Side-chain swaps in a minibinder against a Hymenobacter DUF4625 protein

The target was a DUF4625 domain-containing protein from Hymenobacter, and the sequence used may represent just one domain. Its site spanned several strands and adjoining loops, mixing tyrosines, prolines and aliphatic side chains with charged residues.

Target sequence: MKRRILLSMGLSGLLSVSCQKEEESKEVFLRVKNTSSYQFDSVYVATPGGTHHYGSLRAGQNSAYSAFTEAYSYAYVRVVVNGQRLVWQPIDYVDPTPLQSGNYTYEVNVTDLATSQLSISLAKP

Starting minibinder, 64 residues: DKKKMKKIIIEQLKKLYRYLQQKLQRVQQNGDGGEDADELIEMYDSMQEMIFILIFKLQREIAQ

All structures were computed, and the effects on binding are predictions that no experiment has checked.

At the outset, the binder's second helix supplied most of the interface. Its E42 and D45 paired with target R85, E49 and F52 lay against target Y76, I53 and F56 met target P48, and R60 paired with target E70. From the first helix, K14 and Y17 touched target I91, while R18 paired with target D92. Each design below carried swaps in the binder and was compared with the baseline, the best design up to that point.

1. E49L+F52Y underperformed in silico, and the binder could not be placed reliably. Binder E49 had hydrogen-bonded to target Y44, which a leucine side chain cannot do, while F52 had nestled among target Y74, A75, Y76, Q89, P90 and I91. Either swap on the second helix could have been responsible.

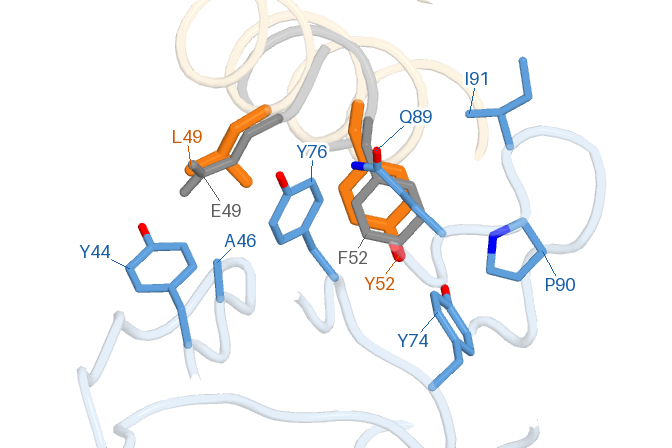
E49L+F52Y near target Y44, Y76 and I91, with old side chains in gray, new ones in orange and target residues in blue. Throughout, dashed lines are the polar contacts of just the one model drawn; a bond that most other predictions lack is treated as absent in the text.

2. I53N was predicted to be deleterious. The isoleucine, on the second helix, had rested against target T47 and P48, and with asparagine no dependable binding mode emerged. A polar amide was probably a poor partner for the nonpolar proline ring.

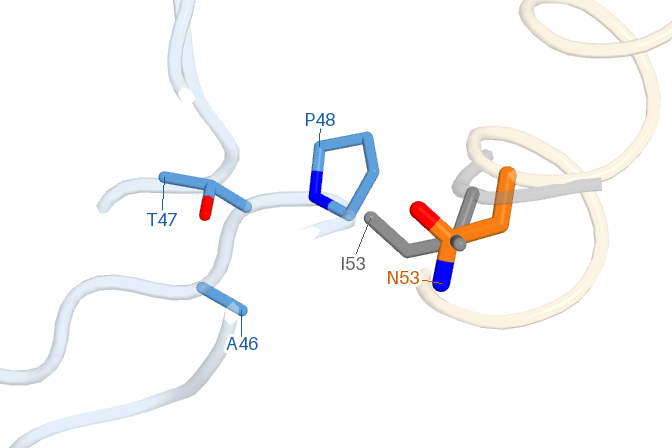
I53N beside target A46, T47 and P48.

3. D45E+R60K was predicted to be neutral and was not kept. Both swaps preserved charge, and the salt bridges to target R85 and E70 survived. The longer E45 also touched target R78, whereas K60 lacked arginine's hydrogen bond to target Y72. These changes may have been unimportant, or may have offset each other.

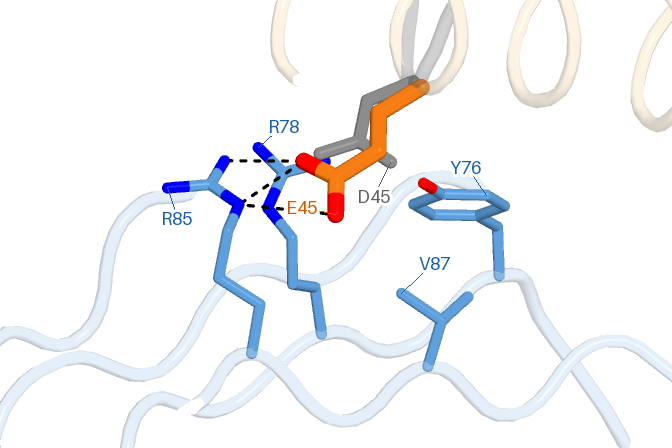
D45E with target Y76, R78, R85 and V87.

4. With F52Y alone, the modelled interface deteriorated. The ring still met target A75, Y76, Q89 and I91 but no longer reached Y74 or P90. The added hydroxyl presumably fitted poorly in this largely nonpolar pocket, where it found no hydrogen-bond partner.

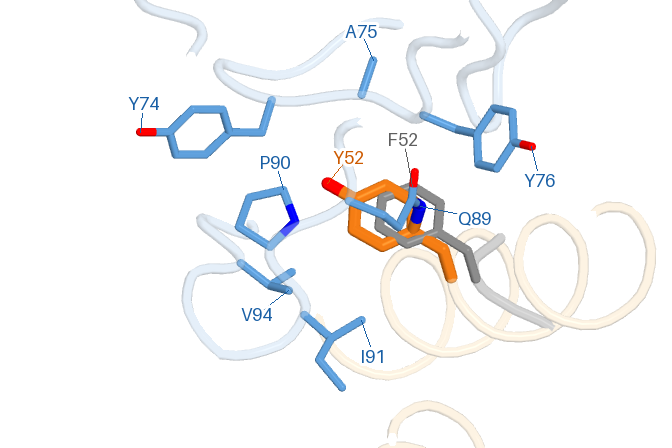
F52Y among target Y74, A75, Y76, P90 and I91.

5. Q48M outperformed the starting design in silico by a wide margin and became the baseline. The glutamine, on the second helix, had made no consistent contact, whereas methionine lay against target Y76, plausibly because its flexible, nonpolar chain suited the aromatic ring. The first helix also engaged differently: binder Y17 traded target Q89 for Y76, and binder K14 and Q21 hydrogen-bonded to the backbone of target D92 and V87, respectively. Binder F52 left target Q89 as well.

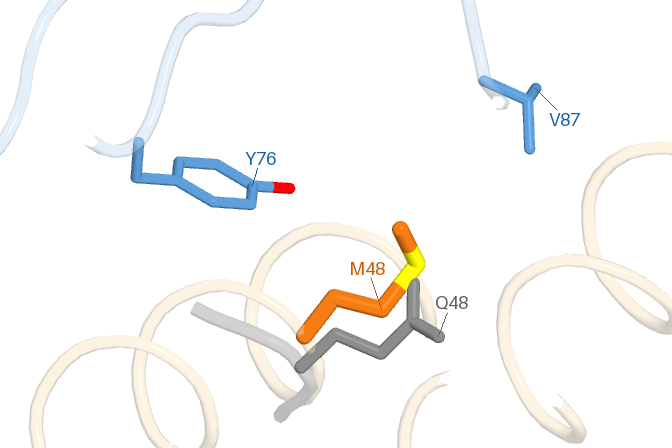
Q48M next to target Y76 and V87.

6. I53L left the modelled interface about as good as before and was not adopted. Leucine covered target T47 and P48 just as isoleucine had, and binder R60 additionally leaned on target Y72. Set beside I53N, this suggested that nonpolar character mattered more here than the position of the branch.

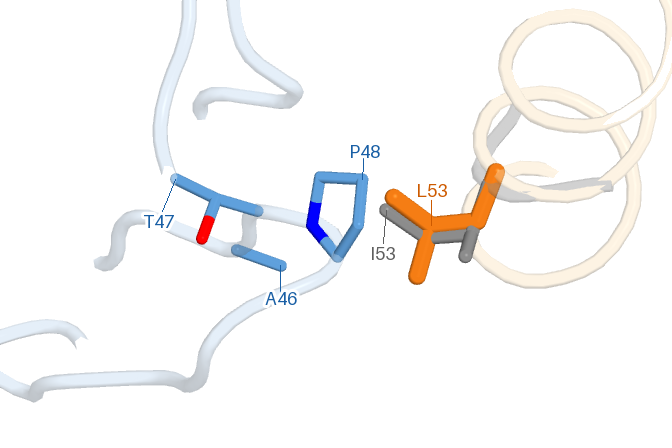
I53L alongside target A46, T47 and P48.

7. R18Y+E49I was expected to reduce affinity sharply. At binder position 18, the salt bridge to target D92 gave way to a hydrogen bond and a contact with target I91. Binder I49 still touched target Y76 but lost A46 and the hydrogen bond to Y44. Binder K14 took over the salt bridge, yet the recently gained contacts of Y17 and Q21 disappeared. The costs of the two swaps could not be separated.

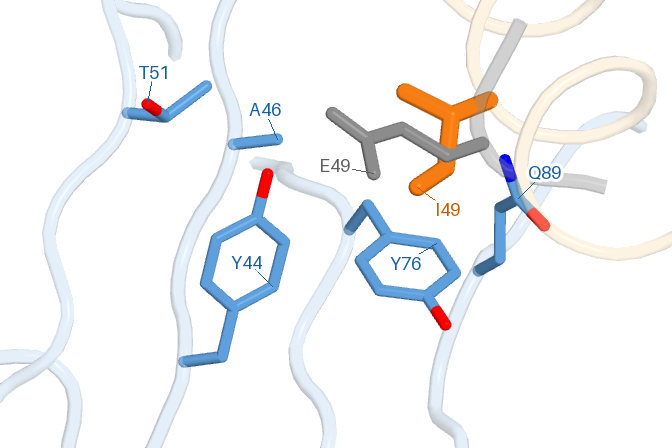
E49I with target Y44, A46 and Y76.

8. With V27T+F56V the modelled interface improved, and both swaps joined Q48M in the baseline. Position 27, on the first helix, made no lasting target contact with either side chain. Binder V56 retained target P48, Y72 and V94 while giving up Y74. A compact side chain may have sat more easily among these loop residues, but the contacts did not explain the gain, and neither swap was tested alone.

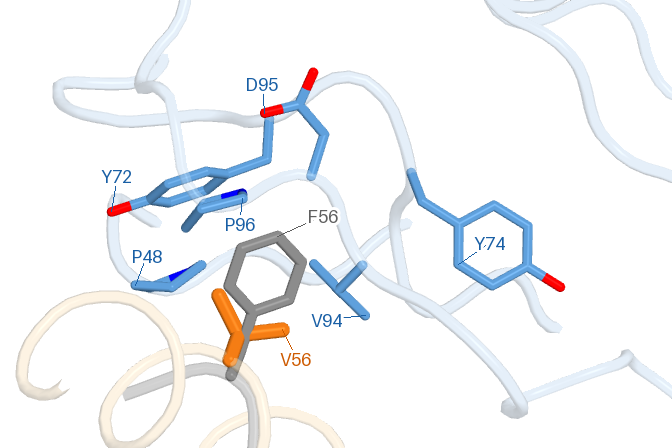
F56V among target P48, Y72, Y74 and V94.

9. L24V+E49F was predicted to be strongly deleterious and yielded no trustworthy complex. In the baseline, L24 on the first helix lay against target R85 and V87, and binder E49 formed a salt bridge with target R78 as well as its hydrogen bond to Y44. Valine offered less reach, and phenylalanine could replace neither polar interaction, so both may have contributed.

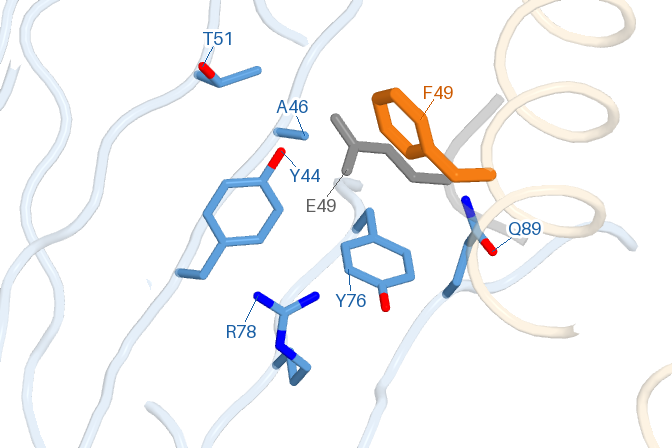
E49F near target Y44, Y76 and R78.

10. E49D markedly underperformed the baseline in silico. Aspartate kept the charge, the hydrogen bond to target Y44 and the contact with Y76, but lost the R78 salt bridge and the packing against Y44 and A46. The binder shifted, and its Q21 let go of target V87. Since only a methylene had been removed, glutamate's length appeared necessary to reach all these partners at once.

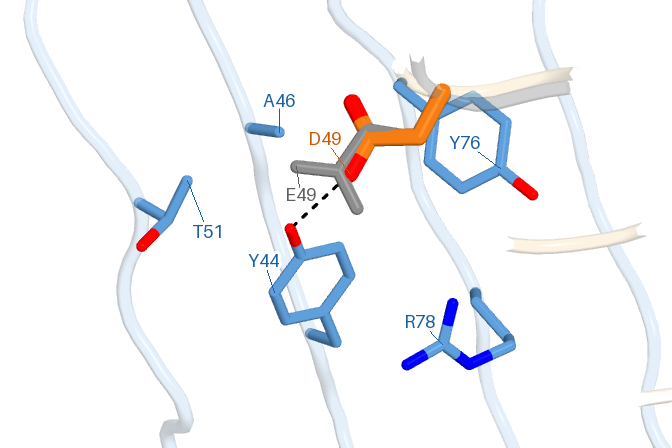
E49D beside target Y44, A46, Y76 and R78.

11. R18W+E49Y was expected to reduce affinity greatly, and the binder's position became uncertain. The swaps put bulky aromatics where the baseline had salt bridges to target D92 and R78. Lost charge pairing and crowding were both plausible causes, though neither could be confirmed without a reliable model.

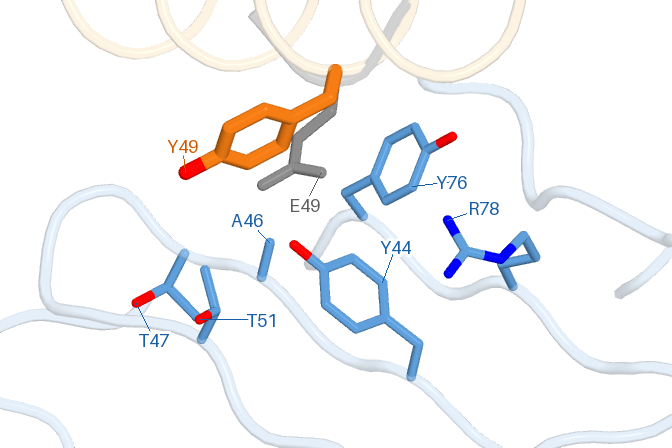
E49Y with target Y44, A46, Y76 and R78.

12. With Q21L+V56F, the modelled interface deteriorated badly. Q21, on the first helix, had hydrogen-bonded to the backbone of target V87 and Q89 and rested against V87 and W88. Leucine made no stable contact, and nearby binder Q22 and L24 lost theirs too. The restored F56 touched target P48 and Y72 but missed V94. Because earlier baselines had accommodated F56, losing the glutamine amide seemed the likelier cause, although that swap was not isolated.

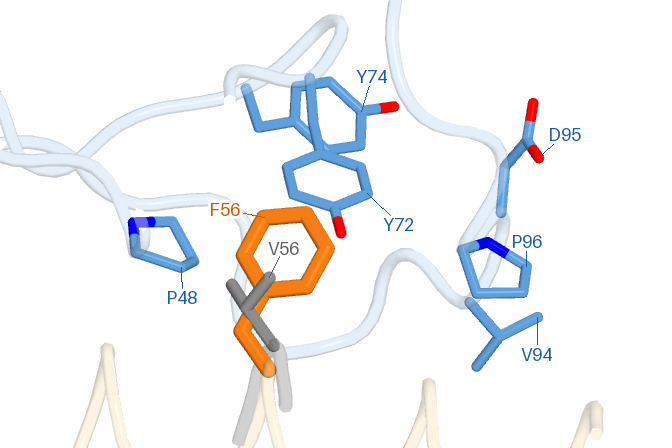
V56F near target P48, Y72, Y74 and V94.

13. L24N+E42R underperformed heavily in silico. Neither new side chain engaged the target consistently, so leucine's packing against target R85 and V87 vanished along with glutamate's salt bridge to R85. Both helices thus gave up contacts with the same arginine, and the charge reversal may have added repulsion. Binder Q21 also came away from target V87.

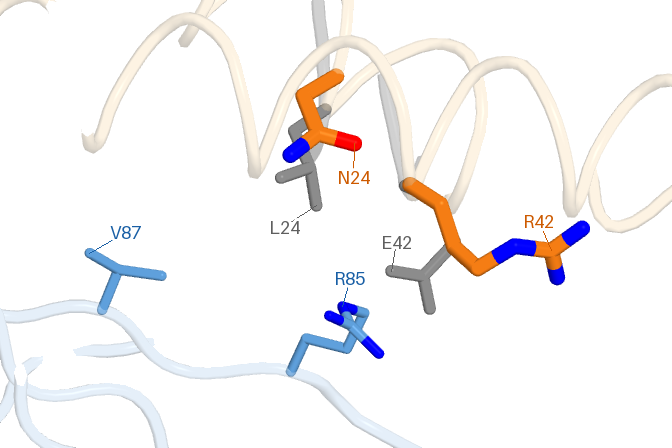
L24N+E42R beside target R85 and V87.

14. D45S was predicted to be highly deleterious. In the baseline, this aspartate bridged target R78 and R85 and hydrogen-bonded to Y76. Serine retained only a backbone hydrogen bond with Y76, and binder Y17 and Q21 lost contacts as well. Given that glutamate had been tolerated in design 3, albeit with another swap and an earlier baseline, negative charge looked like the important property.

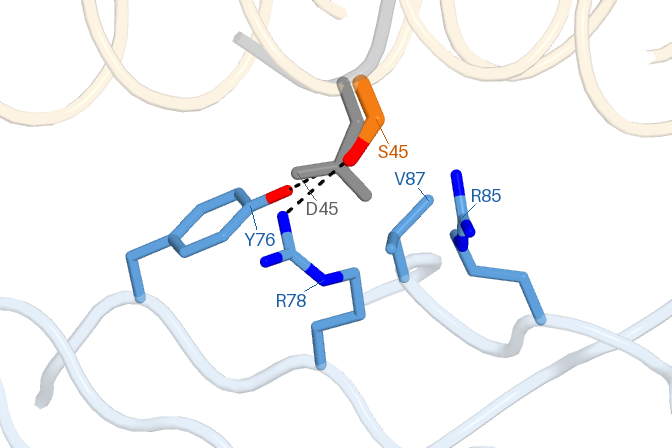
D45S among target Y76, R78, R85 and V87.

15. Y17L+F52M was expected to reduce affinity substantially, and no convincing arrangement of the complex was found. Binder Y17 and F52 had converged from different helices on target Y76 and I91. Both replacements were hydrophobic, which suggested that the size or flat shape of at least one ring mattered.

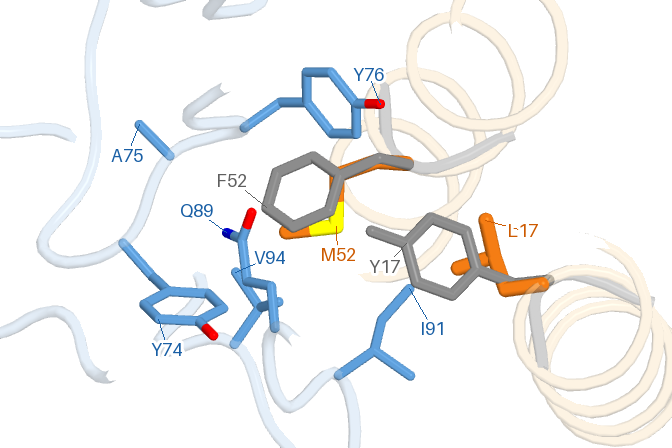
Y17L+F52M superimposed on the earlier design's pose, with target Y74, Y76, Q89 and I91.

16. E49S+Q59I underperformed the baseline in silico. Serine kept only the contact with target Y76, losing Y44, A46 and R78, while I59, late in the second helix, touched target V94 as glutamine had. Binder Q21 withdrew from target V87 and W88. The contacts pointed toward position 49, but did not explain why this pair fared less badly than E49D.

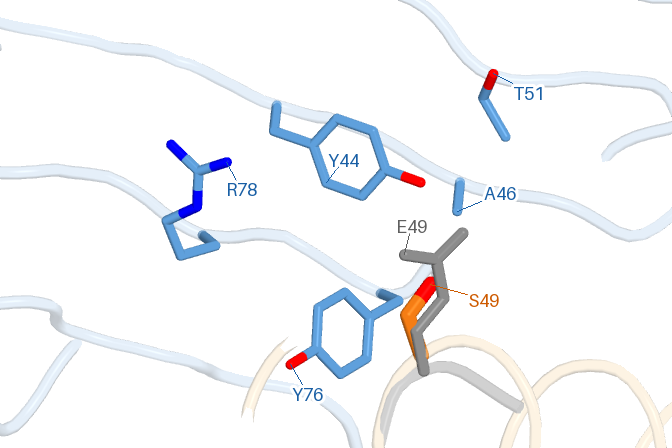
E49S next to target Y44, A46, Y76 and R78.

17. Under Y17E+F52L, the modelled interface deteriorated severely. The binder moved, both new side chains lost target I91, and they gathered around target Y93 together with binder K14, I55 and Q59. The salt bridge between binder R18 and target D92 broke. As in design 15, the aromatic pair seemed hard to replace, and the fresh contacts apparently did not compensate.

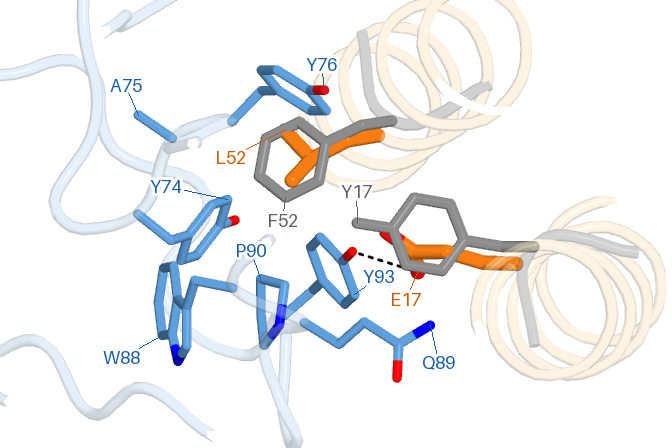
Y17E+F52L with target Y76, Q89, P90 and Y93.

18. K14R+R60Q was predicted to be deleterious. Locally it looked attractive: R14 hydrogen-bonded to the backbone of target I91 as well as D92, and Q60 bonded to target Y72, which R60 had only grazed in this baseline. Binder K57 also paired with target E70. However, binder Q21 lost its backbone bonds to target V87 and Q89, which may have outweighed those gains. Which swap caused this remained unclear.

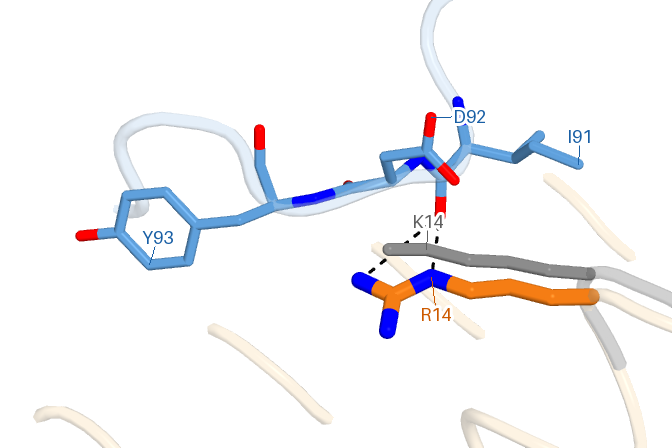
K14R alongside target I91, D92 and Y93.

19. K57R was predicted to be neutral, so the baseline stood. The lysine, on the second helix, had merely brushed target P48, whereas arginine lay against it and hydrogen-bonded to its backbone. The added bond brought no evident benefit, perhaps because water could satisfy the same groups about as well.

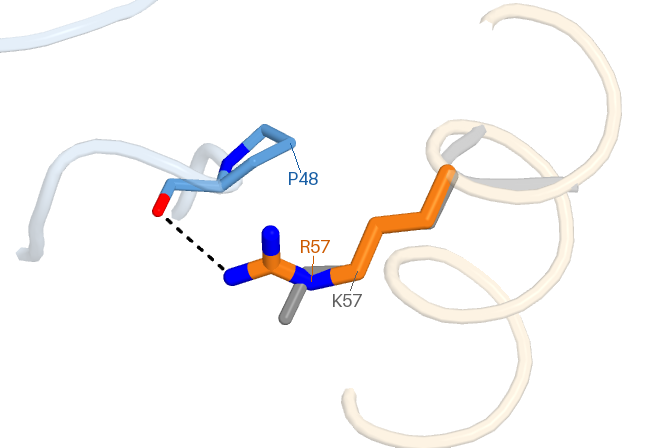
K57R beside target P48.

The best design overall was design 8, carrying V27T+Q48M+F56V. It far outperformed the starting minibinder in silico, and its interface was predicted with confidence.

Final sequence: DKKKMKKIIIEQLKKLYRYLQQKLQRTQQNGDGGEDADELIEMYDSMMEMIFILIVKLQREIAQ

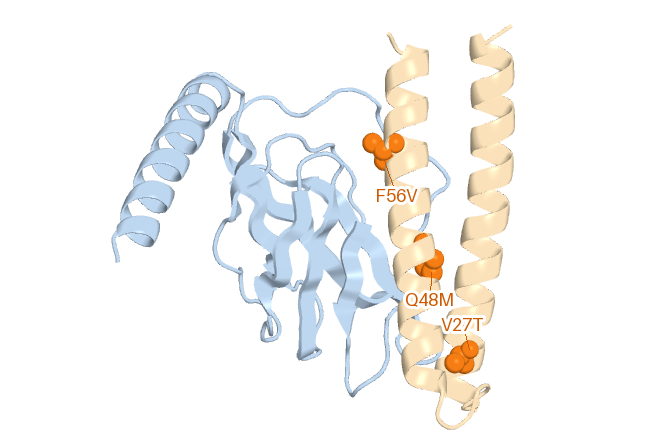
The whole final complex, with the target in pale blue, the binder in pale orange and the side chains of V27T+Q48M+F56V as orange spheres.

Taken together, the predictions favored a binder that covered target Y76 and I91 with a hydrophobic cluster built from Y17, M48 and F52. Methionine at 48 was the only gain traced to a single swap. Beside that cluster they favored acidic side chains facing target R78 and R85: a carboxylate at 45, specifically glutamate at 49, and probably glutamate at 42. On the first helix, the preferred arrangement had Q21 bonding to the target backbone, L24 against target R85 and V87, and K14 and R18 at target D92, although these positions were changed only in paired swaps. Near target P48, isoleucine or leucine served at binder position 53, and valine sufficed at 56.

The models argued against shortening E49 or removing its charge, neutralizing D45, adding a hydroxyl to F52, replacing both central aromatic rings, or putting a polar amide at 53. Extra hydrogen bonds at binder positions 14, 57 and 60 came with no net predicted gain. What the predictions favored most consistently was an intact hydrophobic center, acids long enough to reach the target's arginines, and a first helix held against the target loop from V87 to D92.